# Minibinder variants against the let-653 Apple domain

A tryptophan on a β-strand marks the centre of this binding site on the Apple domain of let-653, a protein from *Caenorhabditis elegans*. Its indole ring offers both a broad face for nonpolar packing and an NH group for hydrogen bonding. All structures and binding outcomes described here were computed, and none was measured experimentally.

Target sequence: CNSFYVRWPRVRLNFKAVAEARLSLKGCQSACSLGEDPVSPGKQLECAAVNHQASPDGFSHLCAVFQPHQLQNVDGYVEADDRFTFYWKYC

Starting minibinder, 91 residues: SKPSYYEIYLGDDKEFTVNLAKIKKQAKGMSEKEARKFMDKKIEKLAKELAEAIKEELKEKGGEFDYEKTVKIHKLLFKVRFEEVLKEVLQ

This is the structural model for those sequences.
């Protein structure tokens, strides 16, 4: 799919992510766009959205992946969090 | 760095901007019940406007789009920011 992302600053999903990895924003979005597991390159993992936290120390970034089925009902799970940016993938 | 703008980004170069300070000023002096009604109406209007902007981006890329689901989800995302504005108005 030819992805673009809608970016919501200072927001995150408060679900348990299906995968978490230490990745830059570019790496996190690339894994999500390619449908690859961010922990295991080459392994398929469908991705609809990510939470991304840039590390204050500049070295450890958090990339949390969410699948389409997790996003069917997000009521009560969206929260304000200044550390994160939420990215919603559209194809 | 303190005007209460909230910017949502569509891809790399398009933004959707909400002036939260203006909304707070418009709600000043309202009862809690009136302010909640006002903000719910604003949230719905903004979610629909954002959904239209996403639809335009997807048309250019050839993507498929679920308008009603997008409006529903983005209303929940806007509600996160508007709860903060509501708390400030009612202080």
């Amino acid at each position: 799919c030819n992805s673009f992302y809608v970016r919501w600053p200072r927001v995150r999903l408060n679900f348990k992510a299906v995968a978490e990895a230490r990745l830059s924003l570019k790496g996190c979005q690339s894994a999500c766009s390619l449908g690859e597991d961010p922990v295991s390159p080459g392994k398929q993992l469908e991705c609809a959205a990510v939470n991304h936290q840039a590390s204050p120390d500049g070295f450890s970034h958090l990339c949390a992946v969410f699948q389409p089925h997790q996003l069917q009902n997000v009521d009560g799970y969206v929260e304000a969090d200044d550390r994160f940016t939420f990215y919603w993938k559209y194809c | 760095s303190k005007p209460s703008y909230y910017e949502i980004y569509l891809g790399d170069d398009k933004e959707f901007t909400v002036n939260l300070a203006k909304i707070k000023k418009q709600a000043k002096g309202m009862s809690e019940k009136e302010a909640r009604k006002f903000m719910d109406k604003k949230i719905e209007k903004l979610a629909k406007e954002l959904a239209e902007a996403i639809k335009e981006e997807l048309k250019e890329k050839g993507g498929e789009f679920d308008y009603e689901k997008t409006v529903k989800i983005h209303k929940l995302l806007f509600k996160v920011r508007f709860e903060e504005v509501l708390k400030e108005v009612l202080q």

In the starting model, that tryptophan, target W8, was surrounded by binder Y6, I8, L50, H74, L77 and F78. The binder's first strand paired with the backbone of target Y5 and R7. Its second helix covered target F4, V6 and Y90, while its third ran past target W88, V74 and V78. Each variant carried one or two binder mutations and was compared with the reference, meaning the best design up to that point.

## 1. Y9S/L76A

Judged against the starting design, the Y9S/L76A variant's predicted hold on the target was far firmer, and it became the reference. On the binder's strand, serine gave up tyrosine's packing against target P9 but kept the backbone hydrogen bond to target R7, which needs no particular side chain. On the third helix, alanine still reached target V74 and D75. Binder V80 also picked up target V11, although binder T70 and H74 lost hydrogen bonds. These contacts did not readily explain so large a gain, and neither mutation could be credited alone.

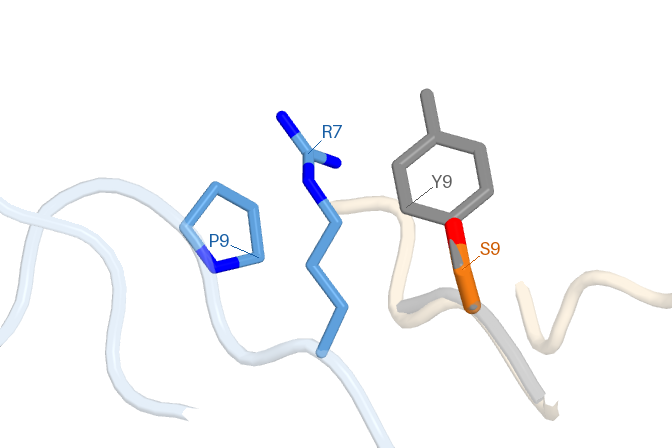
Y9S beside target R7 and P9, with the old side chain in gray, the new one in orange and target residues in blue. In every panel, a dashed line is a polar contact in that particular model; the discussion ignores those that don't recur across predictions.

## 2. I73G

The computed effect of I73G was slightly favorable for binding, and the mutation was carried forward. Isoleucine on the third helix had rested against target L71, V74 and W88, whereas glycine only grazed the last two. Elsewhere, binder E64 formed a backbone hydrogen bond with target C91. Removing the side chain may have let the binder settle a little differently, repaying the lost packing.

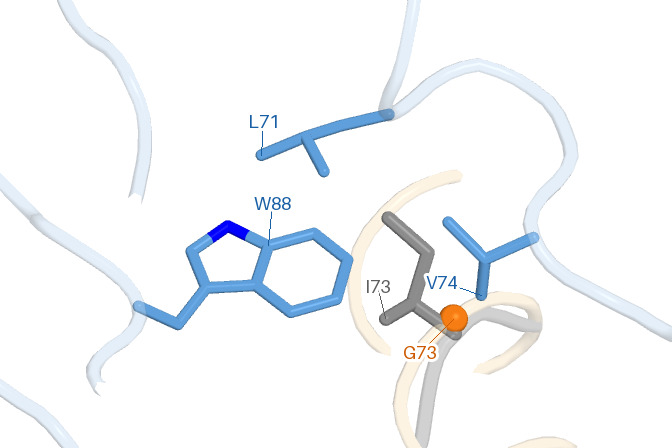
I73G next to target L71, V74 and W88.

## 3. A76Y/R81Q

Given A76Y/R81Q, the binder was expected to bind slightly worse, so the reference stood. Both positions lay on the third helix. Tyrosine met target V74 and D75, just as alanine had. Glutamine leaned on target W8 and removed a positive charge near target R10, but forfeited arginine's hydrogen bond to that residue's backbone. Either mutation could have caused the small setback.

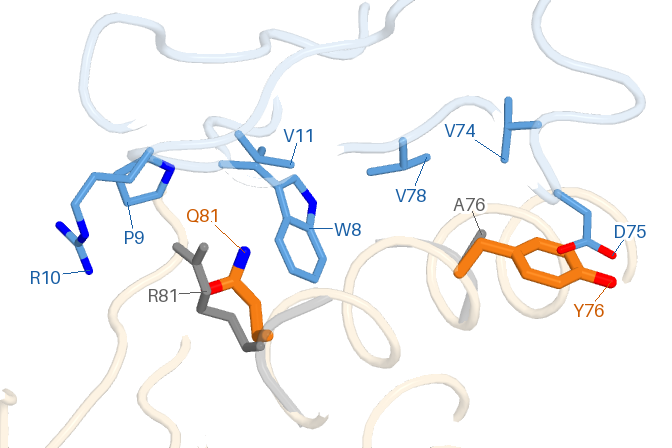
A76Y and R81Q among target W8, P9, R10, V11, V74, D75 and V78.

## 4. Y6F/S9Y

For Y6F/S9Y, the predicted strength of binding persisted, and neither mutation was kept. Restoring tyrosine at binder position 9 recovered its packing on target P9. Nearby on the strand, phenylalanine only brushed target W8, where binder Y6 had covered target W8, P9 and R10 and hydrogen-bonded to the P9 backbone. The two changes might have been individually harmless, or might have cancelled.

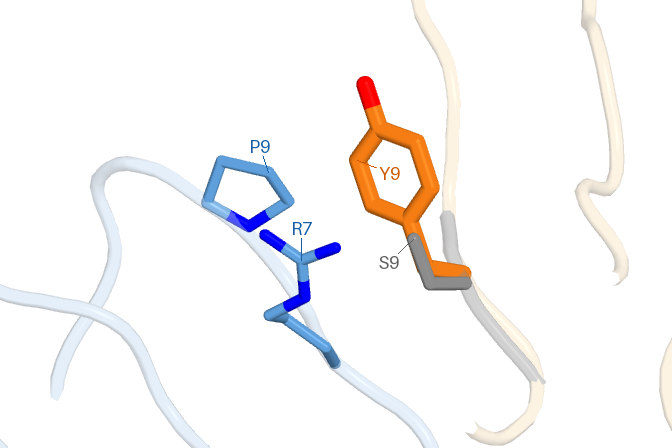
S9Y alongside target R7 and P9.

## 5. L50I

The modelled hold of L50I was neither firmer nor looser than that of the reference, which stayed in place. This second-helix position touched target W8 with either side chain. Isoleucine branches closer to the backbone than leucine but has the same size and nonpolar character, apparently enough for this part of the ring's surroundings.

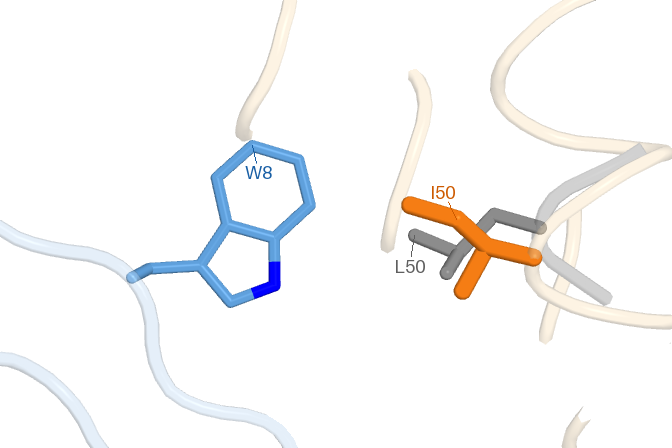
L50I against target W8.

## 6. L58F

L58F was computed to be neutral for binding and was not adopted. Phenylalanine, late in the second helix, contacted target F4, Y90 and C91, as leucine had. Aromatic rings often pack well together, but placing another beside these two brought no evident advantage over an aliphatic side chain.

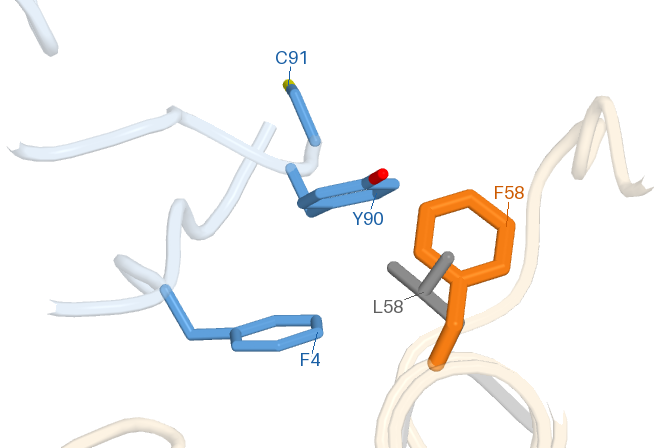
L58F beside target F4, Y90 and C91.

## 7. G73D/F78L

With G73D/F78L, the binder was predicted to bind much as before, leaving the reference unchanged. On the third helix, aspartate turned glycine's glancing contact with target W88 into packing, and leucine took over phenylalanine's place against target W8. A short acidic side chain and the loss of a ring were thus tolerated, at least together.

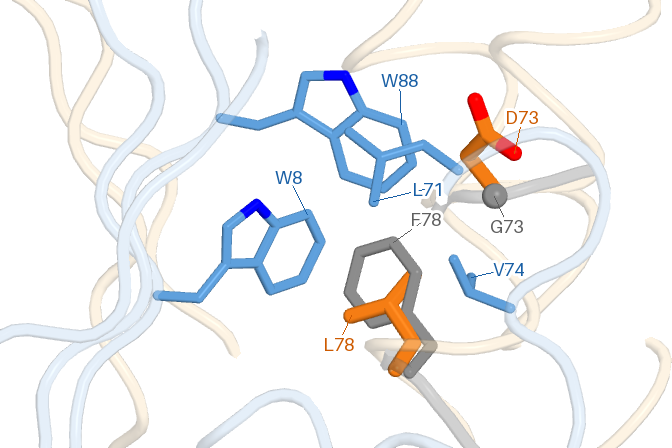
G73D and F78L with target W8, L71, V74 and W88.

## 8. L77I

Modelled binding strength held steady for L77I, which was set aside. Leucine on the third helix had sat in a hydrophobic patch formed by target W8, V78, F86 and W88. Isoleucine kept those partners and added target V11, while binder F65 and K69 lost packing elsewhere. The patch seemed to accept either isomer.

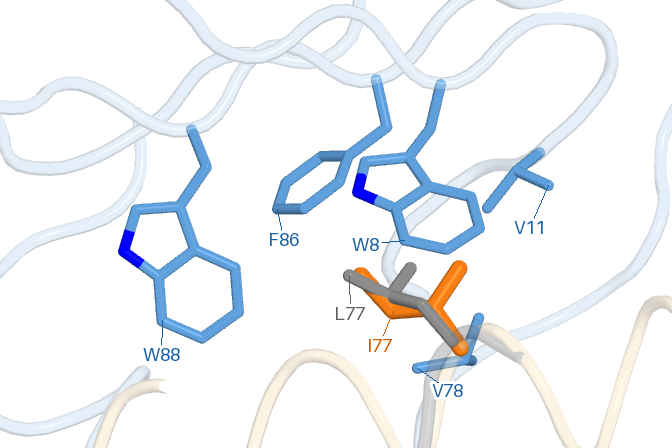
L77I among target W8, V11, V78, F86 and W88.

## 9. L58A

Compared with the reference, L58A had about the same predicted grip and was not retained. Alanine still touched target F4 but no longer reached target Y90 or C91. Meanwhile, binder G63 gained a backbone hydrogen bond to target C91. Since alanine, leucine and phenylalanine fared alike, side-chain size probably mattered little here.

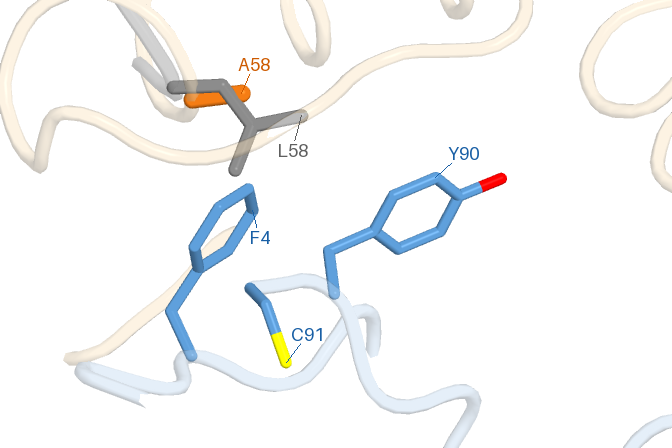
L58A near target F4, Y90 and C91.

## 10. Y6F

On its own, Y6F had a neutral computed effect, and the reference kept its tyrosine. Without the hydroxyl, the ring still lay against target W8 and P9 but lost its hydrogen bond to the P9 backbone and its contact with target R10. That arginine formed a salt bridge with binder E84.

Because Y6F/S9Y had also been neutral, serine and tyrosine looked interchangeable at binder position 9. This pointed indirectly to L76A as the source of the gain in variant 1, although it was never tested alone.

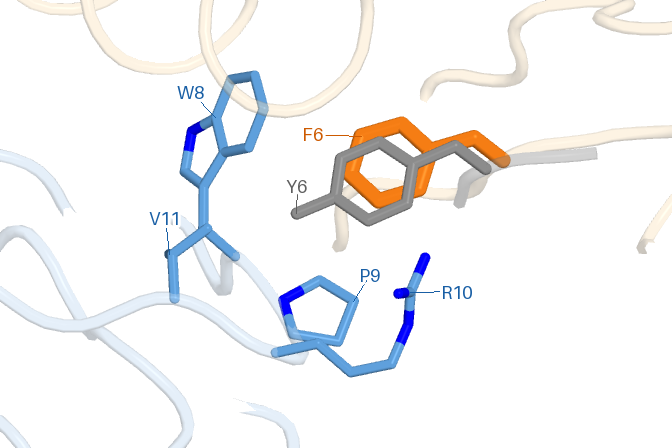
Y6F beside target W8, P9, R10 and V11.

## 11. L10I

A binder carrying L10I was expected to bind no differently, so the mutation was dropped. Leucine on the first strand had only skimmed target F4 and Y5. Isoleucine, whose branched shape generally suits strands, made fuller contact with target F4, while binder F65 slipped off target Y90. Closer local packing did not translate into an overall gain.

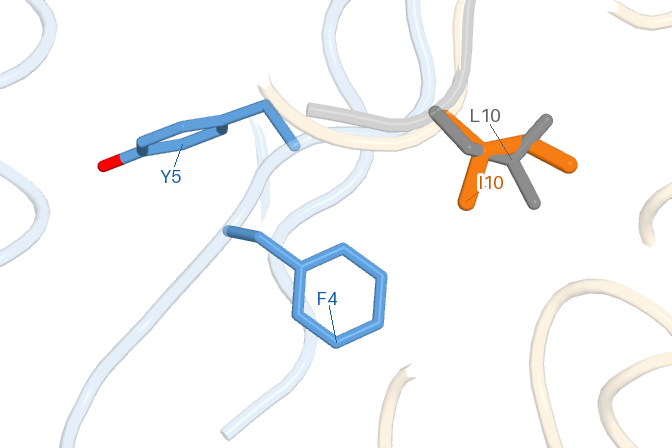
L10I next to target F4 and Y5.

## 12. Y6S/G73F

For Y6S/G73F, the predicted strength of binding shrank, and the variant was discarded. Serine left only a faint contact with target W8, giving up tyrosine's interactions with target P9 and R10. Phenylalanine, replacing the third helix's glycine, pressed against target V74, F86 and W88, and binder K69 lost target L71. Thinner coverage at the strand, added bulk on the helix, or both could have been responsible.

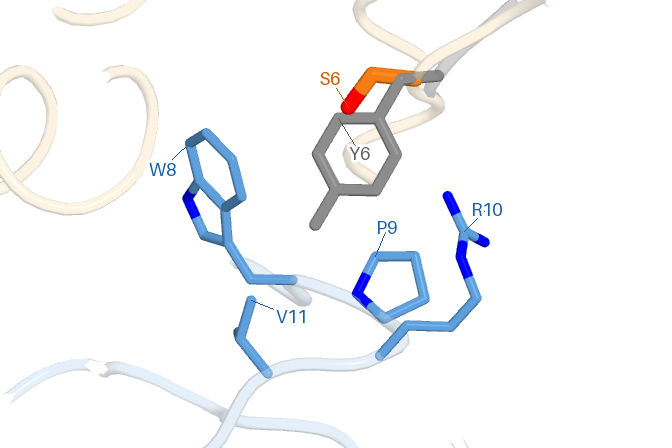
Y6S with target W8, P9, R10 and V11.

## 13. Y6I

The Y6I variant's modelled hold roughly matched that of the reference and did not displace it. Isoleucine packed against target W8 but lacked tyrosine's contacts with target P9 and R10, including the hydrogen bond. Neither a ring nor a hydroxyl therefore appeared essential at binder position 6, where nonpolar contact with the tryptophan may have sufficed.

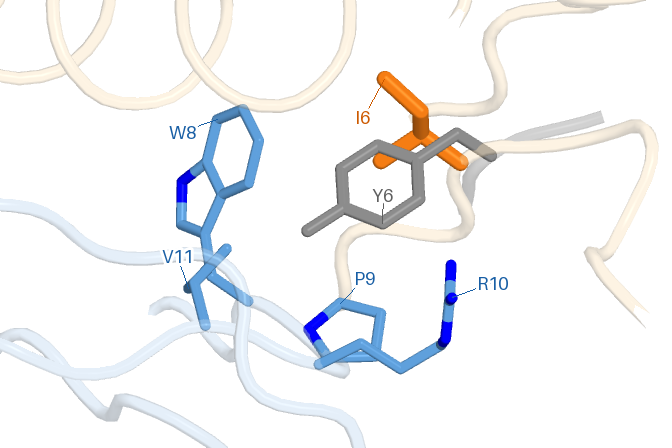
Y6I near target W8, P9, R10 and V11.

## 14. E84K

E84K was neutral for predicted binding and went no further. Glutamate and lysine alike made only marginal contact with target A80 from the third helix. A charge reversal can matter greatly within an interface, so the indifference here was consistent with a position on its rim.

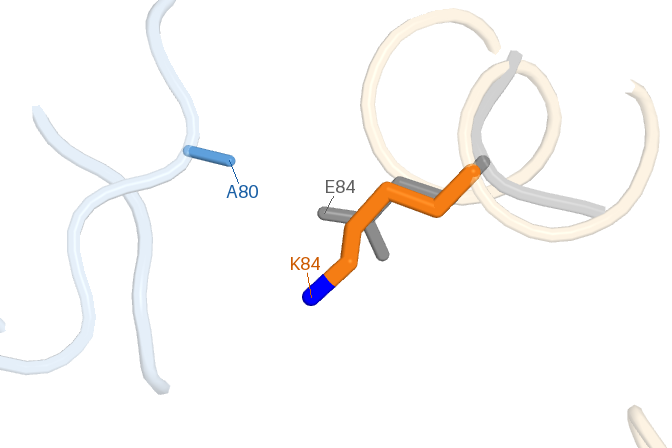
E84K beside target A80.

## 15. I54Y

Given I54Y, the binder was predicted to bind about as well as before, and isoleucine stayed. Tyrosine on the second helix preserved the packing against target F4, V6 and Y90 and added a hydrogen bond to Y90. However, binder L58 and E64 lost their contacts with target C91. A new hydrogen bond also replaces bonds to water, which may help explain the lack of benefit.

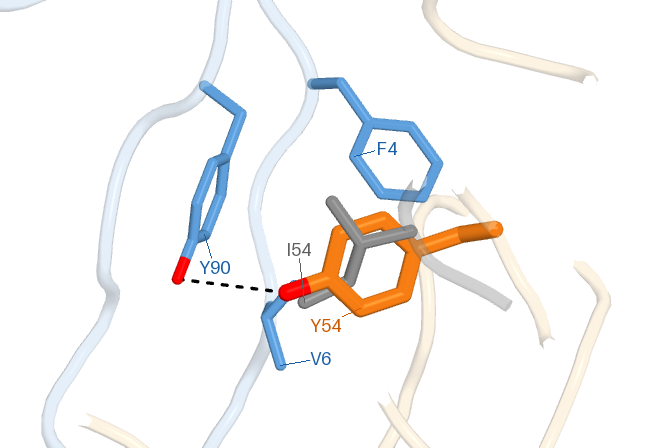
I54Y against target F4, V6 and Y90.

## 16. I8W/K61H

Computed binding strength fell for I8W/K61H, so the reference was unchanged. The new tryptophan on the binder's strand contacted target W8, as isoleucine had. Histidine on the second helix kept lysine's contact with target F4 and added packing and a hydrogen bond at target N2. Binder Y6, however, lost its interactions with target P9 and R10. The bulky indole may have displaced its strand neighbour, but Y6I had shed those same contacts harmlessly, and the two mutations were not separated.

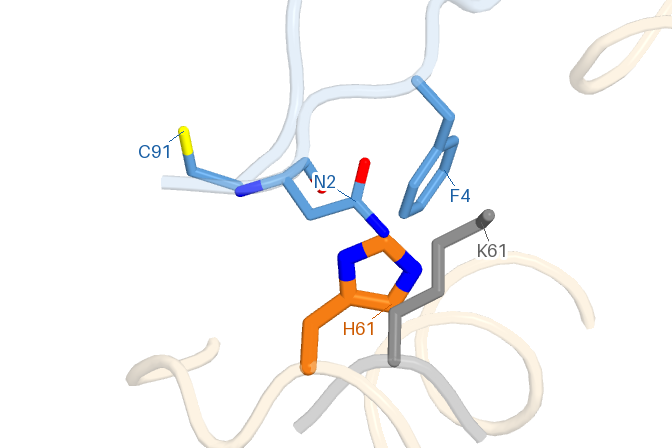
K61H with target N2, F4 and C91.

## 17. K2L

Judged against the reference, the K2L variant's predicted hold was slightly firmer, and it became the new reference. The position lay in a loop at the binder's N-terminus, where neither lysine nor leucine touched the target consistently. The contacts offered no explanation for this small gain.

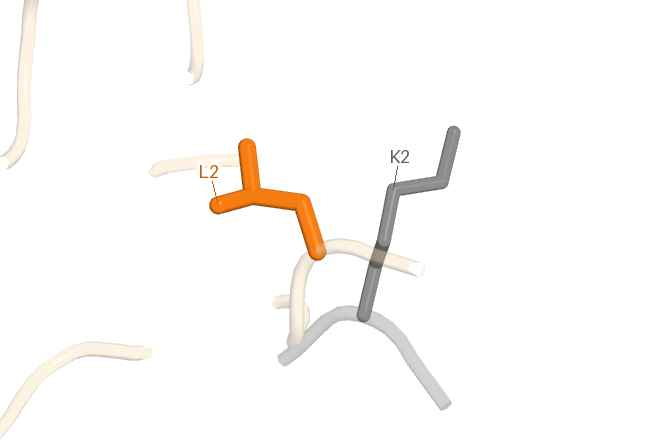
K2L, with no target residue close enough to be drawn.

## 18. G73Y

The modelled effect of G73Y was unfavorable for binding, and glycine was retained. Where glycine had scarcely met the target, tyrosine packed against target L71, Q72 and W88 and hydrogen-bonded to Q72. Yet binder F65, K69 and K72 lost their respective contacts with target Y90, L71 and N73. The large ring plausibly propped this part of the third helix away from the surface.

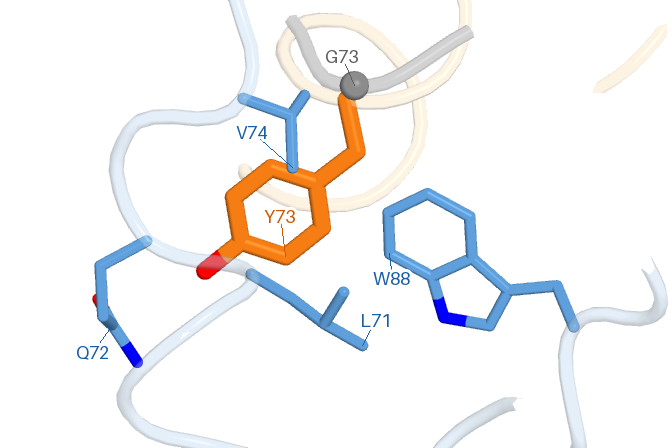
G73Y among target L71, Q72, V74 and W88.

## 19. G73K

With G73K, the binder was expected to bind worse, and the reference again stood. Lysine reached beyond glycine's light contacts to pack against target L71 and W88 and hydrogen-bond to the L71 backbone. Binder F65 and K69 again lost their packing, and binder E64 lost its backbone bond to target C91. The similar outcomes for a flexible cation and an aromatic ring suggested that limited space was the shared problem.

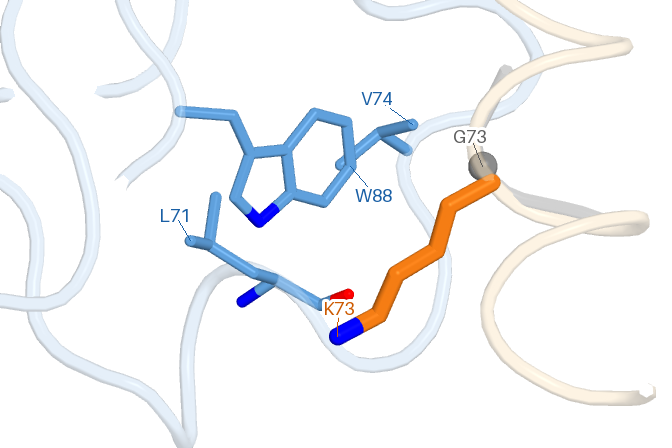
G73K beside target L71, V74 and W88.

## The best design and what the target wants

The best design was variant 17, which carried K2L/Y9S/I73G/L76A relative to the start. It was predicted to bind far better than the starting design, and its interface was modelled with confidence.

Final sequence: SLPSYYEISLGDDKEFTVNLAKIKKQAKGMSEKEARKFMDKKIEKLAKELAEAIKEELKEKGGEFDYEKTVKGHKALFKVRFEEVLKEVLQ

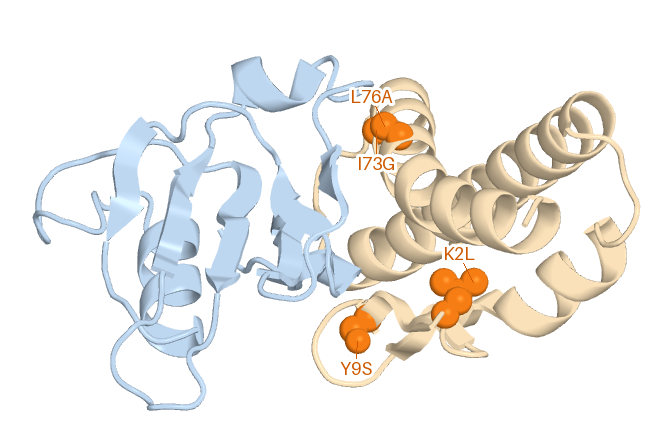
The whole final complex, with the target in pale blue, the binder in pale orange and the side chains that differ from the start as orange spheres.

The predictions favored a binder that paired with the target's strand and enclosed target W8 in mostly nonpolar side chains. Binder S9 and G11 supplied the backbone pairing with target R7 and Y5, while binder Y6, I8, L50, L77 and F78 surrounded the indole. Hydrophobic replacements of similar or smaller size were tolerated at binder positions 6, 50 and 77, and at 78 within a double mutation. Binder H74 hydrogen-bonded to target W8 and Y90, and binder T70 to target Y90, though neither was varied.

Binder I54 and L58 covered the patch around target F4 and Y90, where larger aromatic side chains added nothing. Binder K79 formed a salt bridge with target D75, and binder R81 hydrogen-bonded to the backbone of target R10.

On the third helix, the predictions favored glycine at position 73, facing target V74 and W88. Alanine at binder position 76 came with the largest gain, although it arrived together with Y9S, and leucine at position 2 helped slightly for no visible reason. The pairs Y6S/G73F and I8W/K61H were disfavored, as was A76Y/R81Q more mildly. The clearest thing to avoid was a long or bulky side chain at binder position 73, which made contacts of its own while its neighbours lost theirs.